Biochemist: The target is a histidine phosphatase family protein from an unclassified Amycolatopsis: MDQTRLLLVLRHAKSAWPEGVDDHERPLGPRGLKDAPKAGRWLREHGYLPERVRCSTARRARETWQLVSGEFEQQPPVEYDDELYGGDYLDIARRTPDDVTRLALVGHEPSVSEVTFQLAGRTAIDAFPTGAVAVFEVAESWARLDRAQLTAFFRPRDLPGN

The starting design is a 65-residue minibinder: MTLAEAIADFRESQERIYGPGRTASEEEARRELFAFRRYVRRQYGATQRDLDRIEDEVEEILAAR

A model of the two together, with the target as the first chain:
């Protein structure tokens, strides 16, 4: 029996540049605060609801996920993981237990583009803007993940308004 | 060459190729941005802060067109 798995890759929403704040602790800016809920509504409306979340420990990623998941009826478990702060997202996905069928990774460029290119090819997207979400169908086990179809791609500017 | 010098050279090149009055593709600019950010991370140990700042600068150049 074939089990379709989903991998969702989210880039954190637009951050602020306050003085005297370490990069890891930079918060979302006004645009990011506005955009992150749009991603959450898009995920809910399309049924792209992860059952497991791995999120960068950077403040802007944590705040992004809090706002995104705030649009859901139920909050999935989230693990905050330093490896998503600049690490190899394909390796992270490959370590996921096989009983997980919908995984979200919340992180940063260039890693979000790198994993997209590795899975779906260098022409799959033009850019991965802040607040965007890529959705991949994964046909095999996580451990054997090598290629995956990019089935949807959300950009905050694709949803006008508040 | 320092990281700061590499970033300044890249910004100057981006302004020359993609700045106001230029018709070169924005998609090419973003592709070069991706490659440059990977390069400075690997070669200079650029921080995530550095990478985000570089992106904002290129997006400002493109927005001015």
């Amino acid at each position: 029996m074939d089990q379709t798995r989903l991998l969702l890759v989210l880039r954190h929403a637009k951050s602020a540049w306050p003085e005297g704040v370490d990069d890891h602790e930079r918060p979302l800016g006004p645009r990011g605060l506005k955009d992150a809920p749009k991603a959450g509504r898009w995920l809910r409306e399309h049924g792209y609801l992860p059952e497991r979340v791995r999120c960068s420990t950077a403040r802007r990623a944590r705040e992004t996920w809090q706002l995104v998941s705030g649009e859901f009826e139920q909050q999935p478990p989230v693990e905050y993981d330093d490896e998503l702060y600049g690490g190899d997202y394909l390796d992270i996905a490959r370590r996921t237990p096989d009983d997980v069928t919908r995984l979200a990774l919340v992180g940063h460029e260039p890693s979000v583009s790198e994993v997209t290119f590795q899975l779906a090819g260098r022409t799959a997207i033009d850019a991965f803007p802040t607040g965007a979400v890529a959705v991949f169908e994964v046909a095999e086990s996580w451990a054997r993940l090598d290629r995956a179809q990019l089935t949807a791609f959300f950009r905050p500017r694709d949803l006008p308004g508040n | 060459m320092t990281l700061a010098e590499a970033i300044a050279d890249f910004r100057e090149s981006q302004e020359r190729i993609y700045g106001p009055g230029r018709t070169a593709s924005e998609e090419e600019a973003r592709r070069e941005l991706f490659a440059f950010r990977r390069y400075v991370r690997r070669q200079y140990g650029a921080t995530q802060r550095d990478l985000d700042r570089i992106e904002d600068e290129v997006e400002e150049i493109l927005a001015a067109r």

What does the site look like?

Structural biologist: Target W17 lies among charged residues, including K14, D23, R26 and R60, and faces binder helix 3. Binder helix 2 covers the target helix bearing P110, S113, E114 and F117, and reaches a loop with R122, D126 and A127. All structures and outcomes here are computed, and would need experiments to confirm them.

Biochemist: The first trial combines F34Q, L51W and E55W. Binder F34 rests on target P110, S113, E114 and F117, L51 on target P110, and E55 pairs with target R11. Is this likely to harm binding?

Structural biologist: Yes, likely harmful, so the start remains the incumbent. The variant cannot be placed reliably. A polar glutamine, two bulky tryptophans or the lost charge pair could each be responsible.

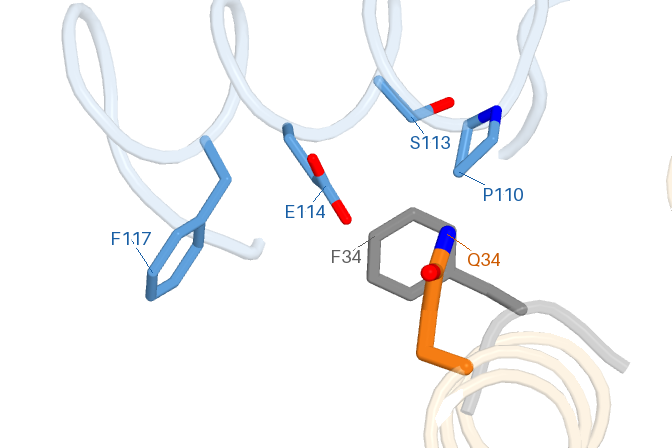
F34Q beside target P110, S113, E114 and F117, with the old side chain gray, the new one orange and target residues blue. Throughout, dashed lines are the polar contacts of just the one model drawn; the text goes by what most predictions agree on, which may be fewer bonds.

Biochemist: Binder R31 grazes target R122, R41 touches target P110 and pairs with E114, and binder E55 pairs with target R11. R31V, R41A and E55P: good idea or bad?

Structural biologist: Bad; predicted binding drops sharply, with no dependable pose. Two salt-bridging side chains go, and proline may disrupt helix 3, but these effects cannot be separated.

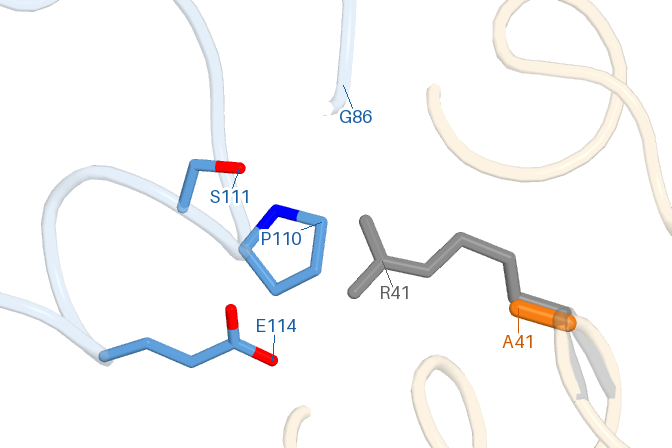
R41A, laid onto the earlier pose, near target P110 and E114.

Biochemist: Binder Q48 lies against target Y85 and H108 and hydrogen-bonds to the E109 backbone. Is Q48D better, worse or a tie?

Structural biologist: Far worse in the prediction, and its placement is uncertain. Aspartate is shorter and lacks glutamine's hydrogen-bond donor, so it probably cannot make the same contacts.

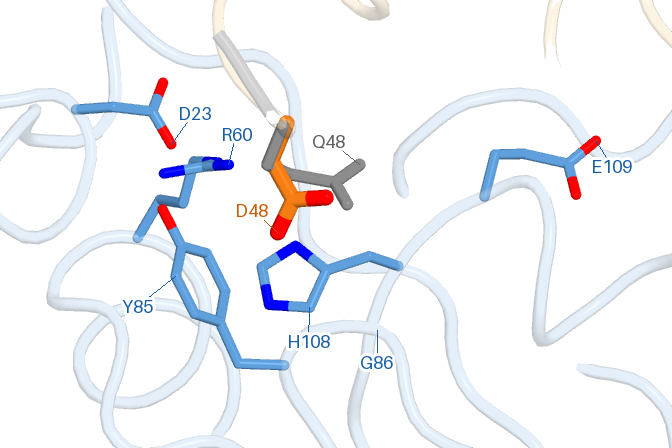
Q48D, laid onto the earlier pose, near target Y85, H108 and E109.

Biochemist: Binder R30 just brushes target D126 and A127. Does R30Y make binding stronger or weaker?

Structural biologist: Neither; it is predicted about equal, and isn't kept. The tyrosine meets target A127, P129 and R157, and the binder shifts. Binder E26, R49 and D52 gain salt bridges to target R157, D23 and R11, while binder E27 leaves target D126 and F34 leaves target P110. Gains and losses may cancel.

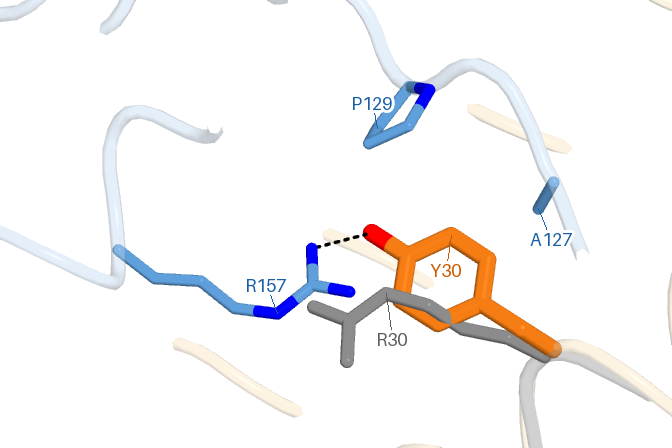
R30Y with target A127, P129 and R157, the old binder laid onto the new pose.

Biochemist: Binder F34 covers target P110, S113, E114 and F117. Is F34L likely to gain or lose affinity?

Structural biologist: Likely neither; predicted affinity holds, and F34 stays. Leucine keeps all those contacts except E114, suggesting that a smaller hydrophobic side chain can serve this patch.

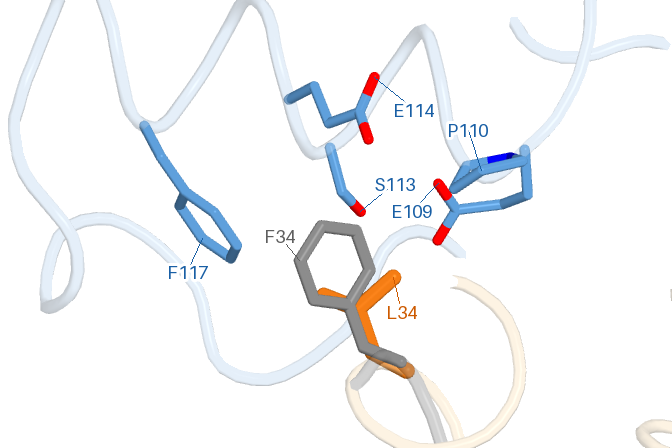
F34L against target P110, S113, E114 and F117.

Biochemist: Binder R38 pairs with target E114, D52 with target R26 and R60 while touching W17, and binder E55 with target R11. Are R38Q, D52P and E55K together likely to be harmful?

Structural biologist: Yes, binding is predicted to suffer, and no trustworthy pose emerges. Removing two acids that face arginines could explain it, as could a proline within the helix.

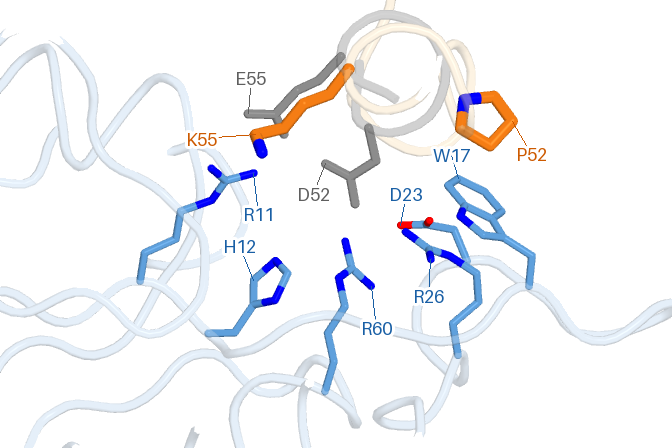
D52P and E55K, laid onto the earlier pose, near target R11, W17, R26 and R60.

Biochemist: Binder E27 sits against target D126, acid beside acid. Is E27A a good idea or a bad one?

Structural biologist: Good; predicted affinity rises, and this becomes the incumbent. Alanine still touches D126, and binder R30 settles onto target A127. The likely benefit is keeping the contact while removing the repulsion.

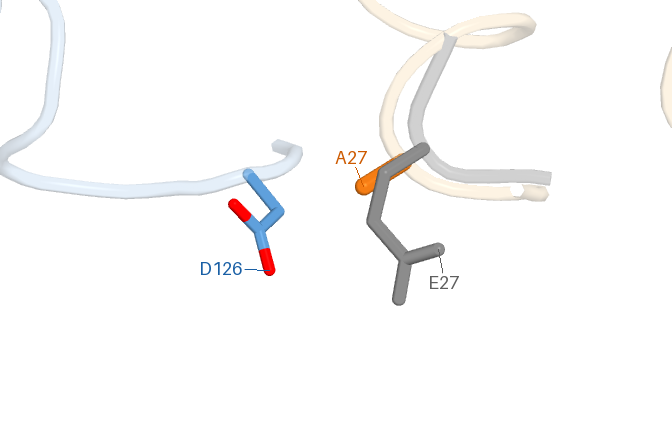
E27A beside target D126.

Biochemist: With binder R30 now resting on target A127, how would you tag R30Y: better, worse or tie?

Structural biologist: Far worse, as modelled. Tyrosine contacts target A127 and P129, and the binder moves. Binder E26, R49 and D56 gain polar links to target R157, D23 and K14, but binder A27 loses target D126, and F34 loses target P110 and S113. That lost packing may outweigh the gains. The same swap can fare differently when a neighbour changes.

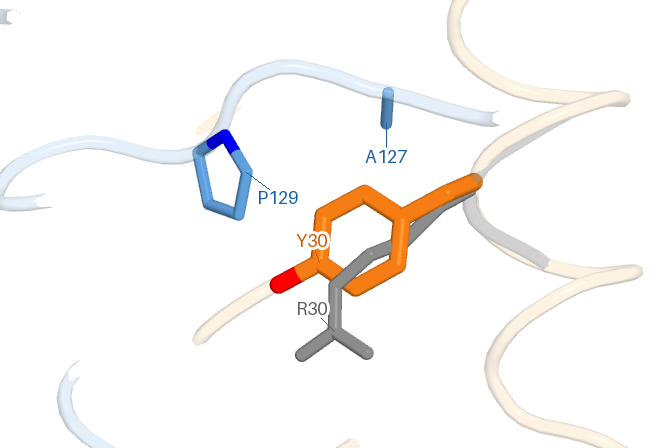
R30Y with target A127 and P129, the old binder laid onto the new pose.

Biochemist: Binder A35 has no lasting contact with the target. Stronger or weaker with A35E?

Structural biologist: Stronger, by prediction, so it joins E27A in the incumbent. The glutamate forms a salt bridge with target R122. Giving that arginine a polar neighbour may help, whether or not the charge itself is what matters.

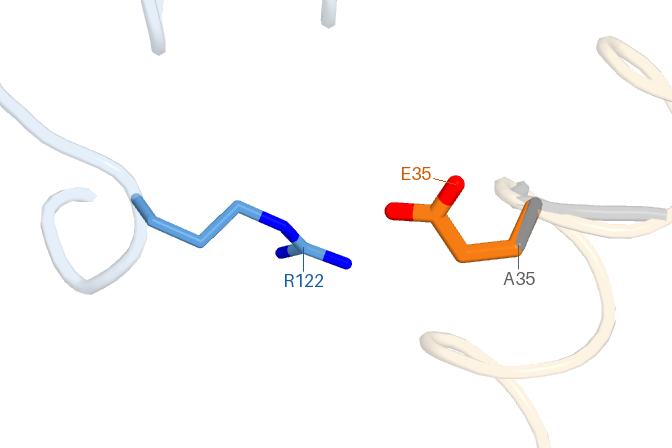
A35E beside target R122.

Biochemist: Binder R53 lies on target W17. Should R53D gain or lose affinity?

Structural biologist: It is expected to lose a great deal, and its pose is unresolved. An electron-rich tryptophan ring probably suits a long, positive arginine much better than a short, negative aspartate.

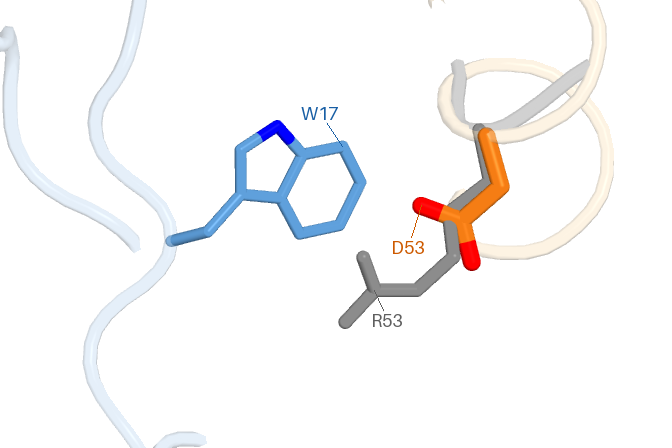
R53D, laid onto the earlier pose, beside target W17.

Biochemist: Binder R31 skims target R122, and R41 now only skims target G86 and P110. Binder D56 pairs with target K14 and hydrogen-bonds to W17. Are R31K, R41I and D56N likely to hurt?

Structural biologist: Yes, the predicted harm is large, with no reliable placement. Asparagine cannot keep the salt bridge to K14, which is a plausible cause, though the other swaps may contribute.

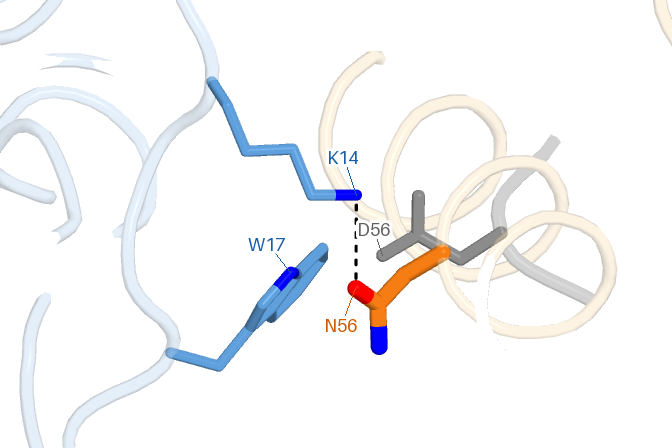
D56N with target K14 and W17.

Biochemist: Binder R30 touches target A127, L51 touches target P110, and binder A64 has no stable partner. R30Y, L51F and A64R: good idea or bad?

Structural biologist: Good; computed affinity rises, and all three enter the incumbent. Y30 and F51 keep those same partners, and R64 finds none. Binder E59 gains a salt bridge to target K14, while binder R38 loses contact with target P110. Phenylalanine may cover that proline more fully, but no single swap can take the credit, and the contacts don't clearly explain why tyrosine is now tolerated.

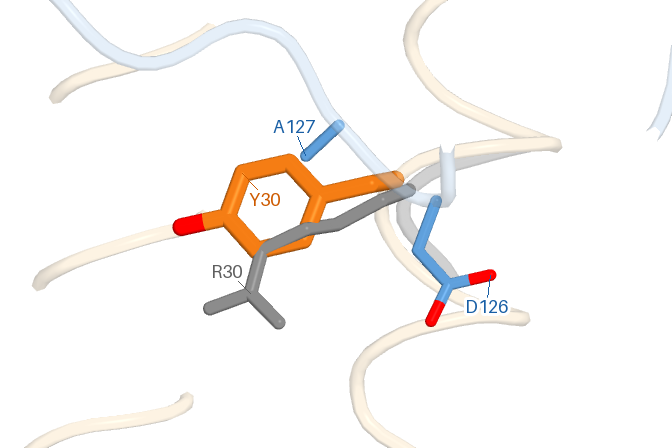
R30Y near target D126 and A127.

Biochemist: Binder F34 now spans target P110, S113, E114, F117 and R122. Binder E35 pairs with target R122, and R53 rests on target W17. Better, worse or tie for F34M, E35W and R53A?

Structural biologist: Predicted far worse. Methionine contacts target F117, D126 and A127, leaving most of the old patch. Tryptophan lies on R122 without a salt bridge, and alanine still touches W17. Thinner packing at binder positions 34 and 53 may be the cost, though neither is isolated.

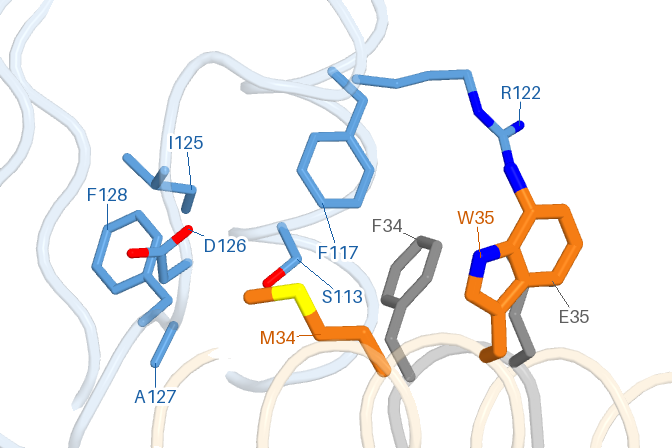
F34M and E35W near target F117, R122, D126 and A127.

Biochemist: E35D shortens the binder acid paired with target R122. Stronger or weaker?

Structural biologist: Neither; modelled binding is about equal, and E35 stays. Aspartate keeps the salt bridge, presumably because the flexible arginine accommodates either length.

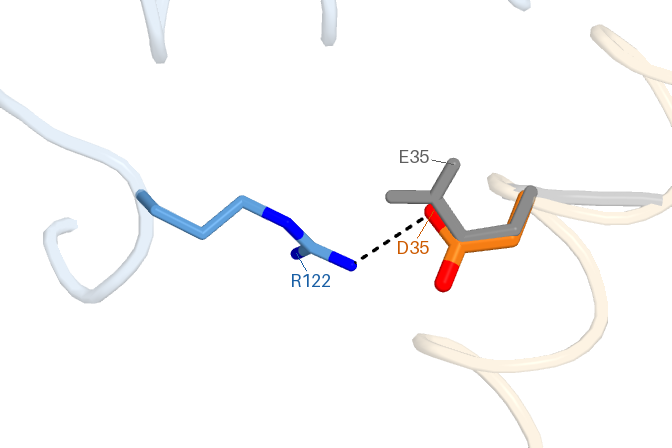
E35D beside target R122.

Biochemist: Binder R38 lies against target E114 and forms a salt bridge with it. Does R38M gain or lose affinity?

Structural biologist: Likely neither; computed affinity holds, and the incumbent stands. Methionine contacts target P110 and E114, while binder Q48 slips off target H108. Nonpolar packing may compensate for the missing charge pair.

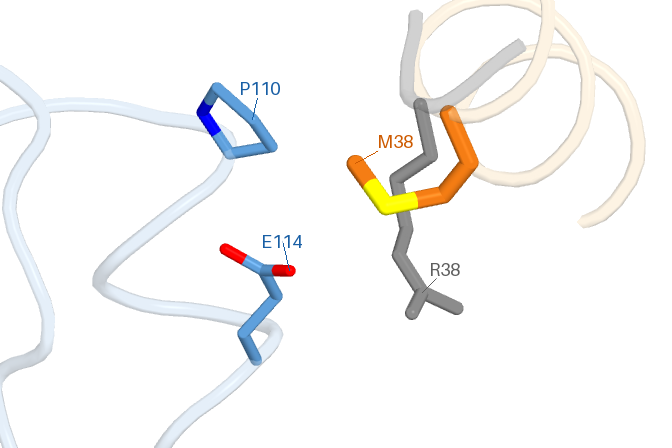
R38M against target P110 and E114.

Biochemist: Binder Q48 contacts target Y85, H108 and the E109 backbone in the incumbent. Is Q48S likely to be harmful?

Structural biologist: Yes, severely so in the prediction. Serine hydrogen-bonds to target R60 instead, and binder R38 loses its packing against target E114. Together with Q48D, this suggests that glutamine's reach matters, since a shorter residue fares badly whether charged or neutral.

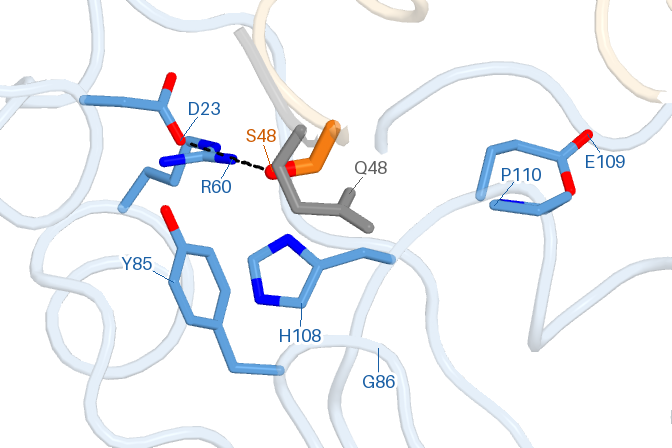
Q48S among target R60, Y85, H108 and E109.

Biochemist: Binder R49 rests on target W17 and D23 and hydrogen-bonds to the V21 backbone, but sits near target R26, another positive charge. R49E: good idea or bad?

Structural biologist: Bad; expected binding falls steeply, and no convincing pose remains. Glutamate probably forfeits the hydrogen bond and repels D23, outweighing any attraction to R26.

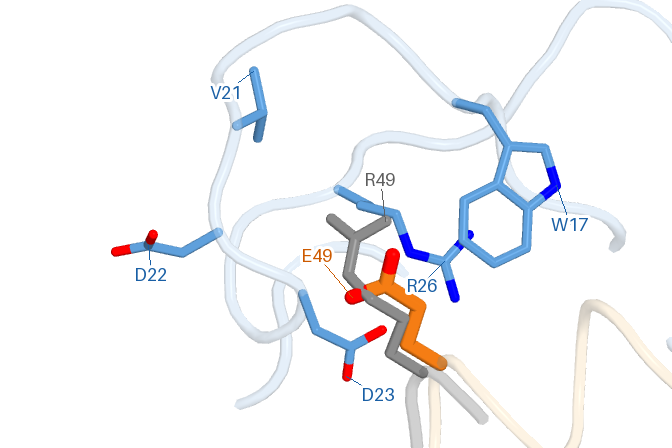
R49E, laid onto the earlier pose, near target W17, V21, D23 and R26.

Biochemist: E35T replaces the binder's salt-bridge partner for target R122. Better, worse or tie?

Structural biologist: A predicted tie, so E35 remains. Threonine only grazes R122, so the salt bridge seems dispensable here, and the contacts don't fully explain the earlier gain over alanine.

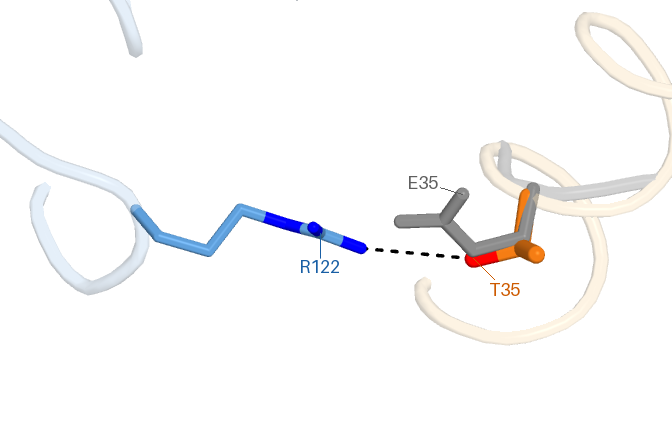
E35T beside target R122.

Biochemist: Which design comes out best overall?

Structural biologist: The one carrying E27A, R30Y, A35E, L51F and A64R. It is predicted to bind far better than the start, with a confidently modelled interface. Its sequence is: MTLAEAIADFRESQERIYGPGRTASEAEAYRELFEFRRYVRRQYGATQRDFDRIEDEVEEILARR

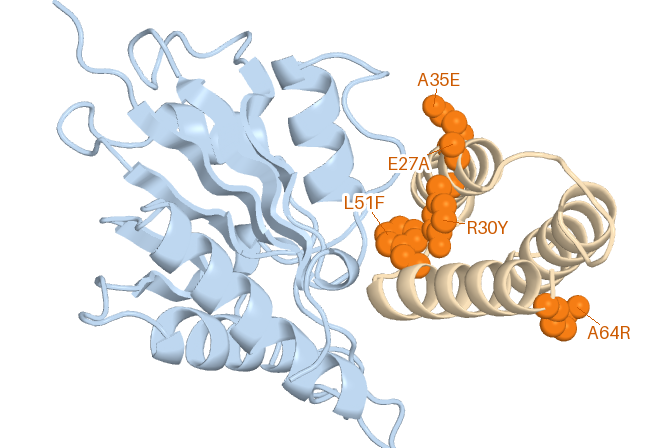
The whole final complex, with the target pale blue, the binder pale orange and side chains that differ from the start as orange spheres.

Biochemist: So what does this target want from a binder?

Structural biologist: On binder helix 3, the predictions favor glutamine at 48, reaching target Y85, H108 and the E109 backbone, and arginines at 49 and 53 against target W17. Single swaps support all three. They also favor acids at binder 52, 55 and 56, facing target R26, R60, R11 and K14, though that evidence comes from combined swaps. Binder E59 adds salt bridges to target K14 and R31.

Around target P110, they favor hydrophobic cover: phenylalanine or leucine at binder 34, and phenylalanine at 51 in the company of Y30 and R64. Alanine is preferred to glutamate at binder 27, beside target D126. Binder 35 accepts glutamate, aspartate or threonine, and 38 accepts arginine or methionine.

The predictions argue against shortening binder 48, putting acids at 49 or 53 and, less directly, placing prolines in helix 3. Tyrosine at binder 30 needs care, because its predicted effect depends on the surrounding sequence.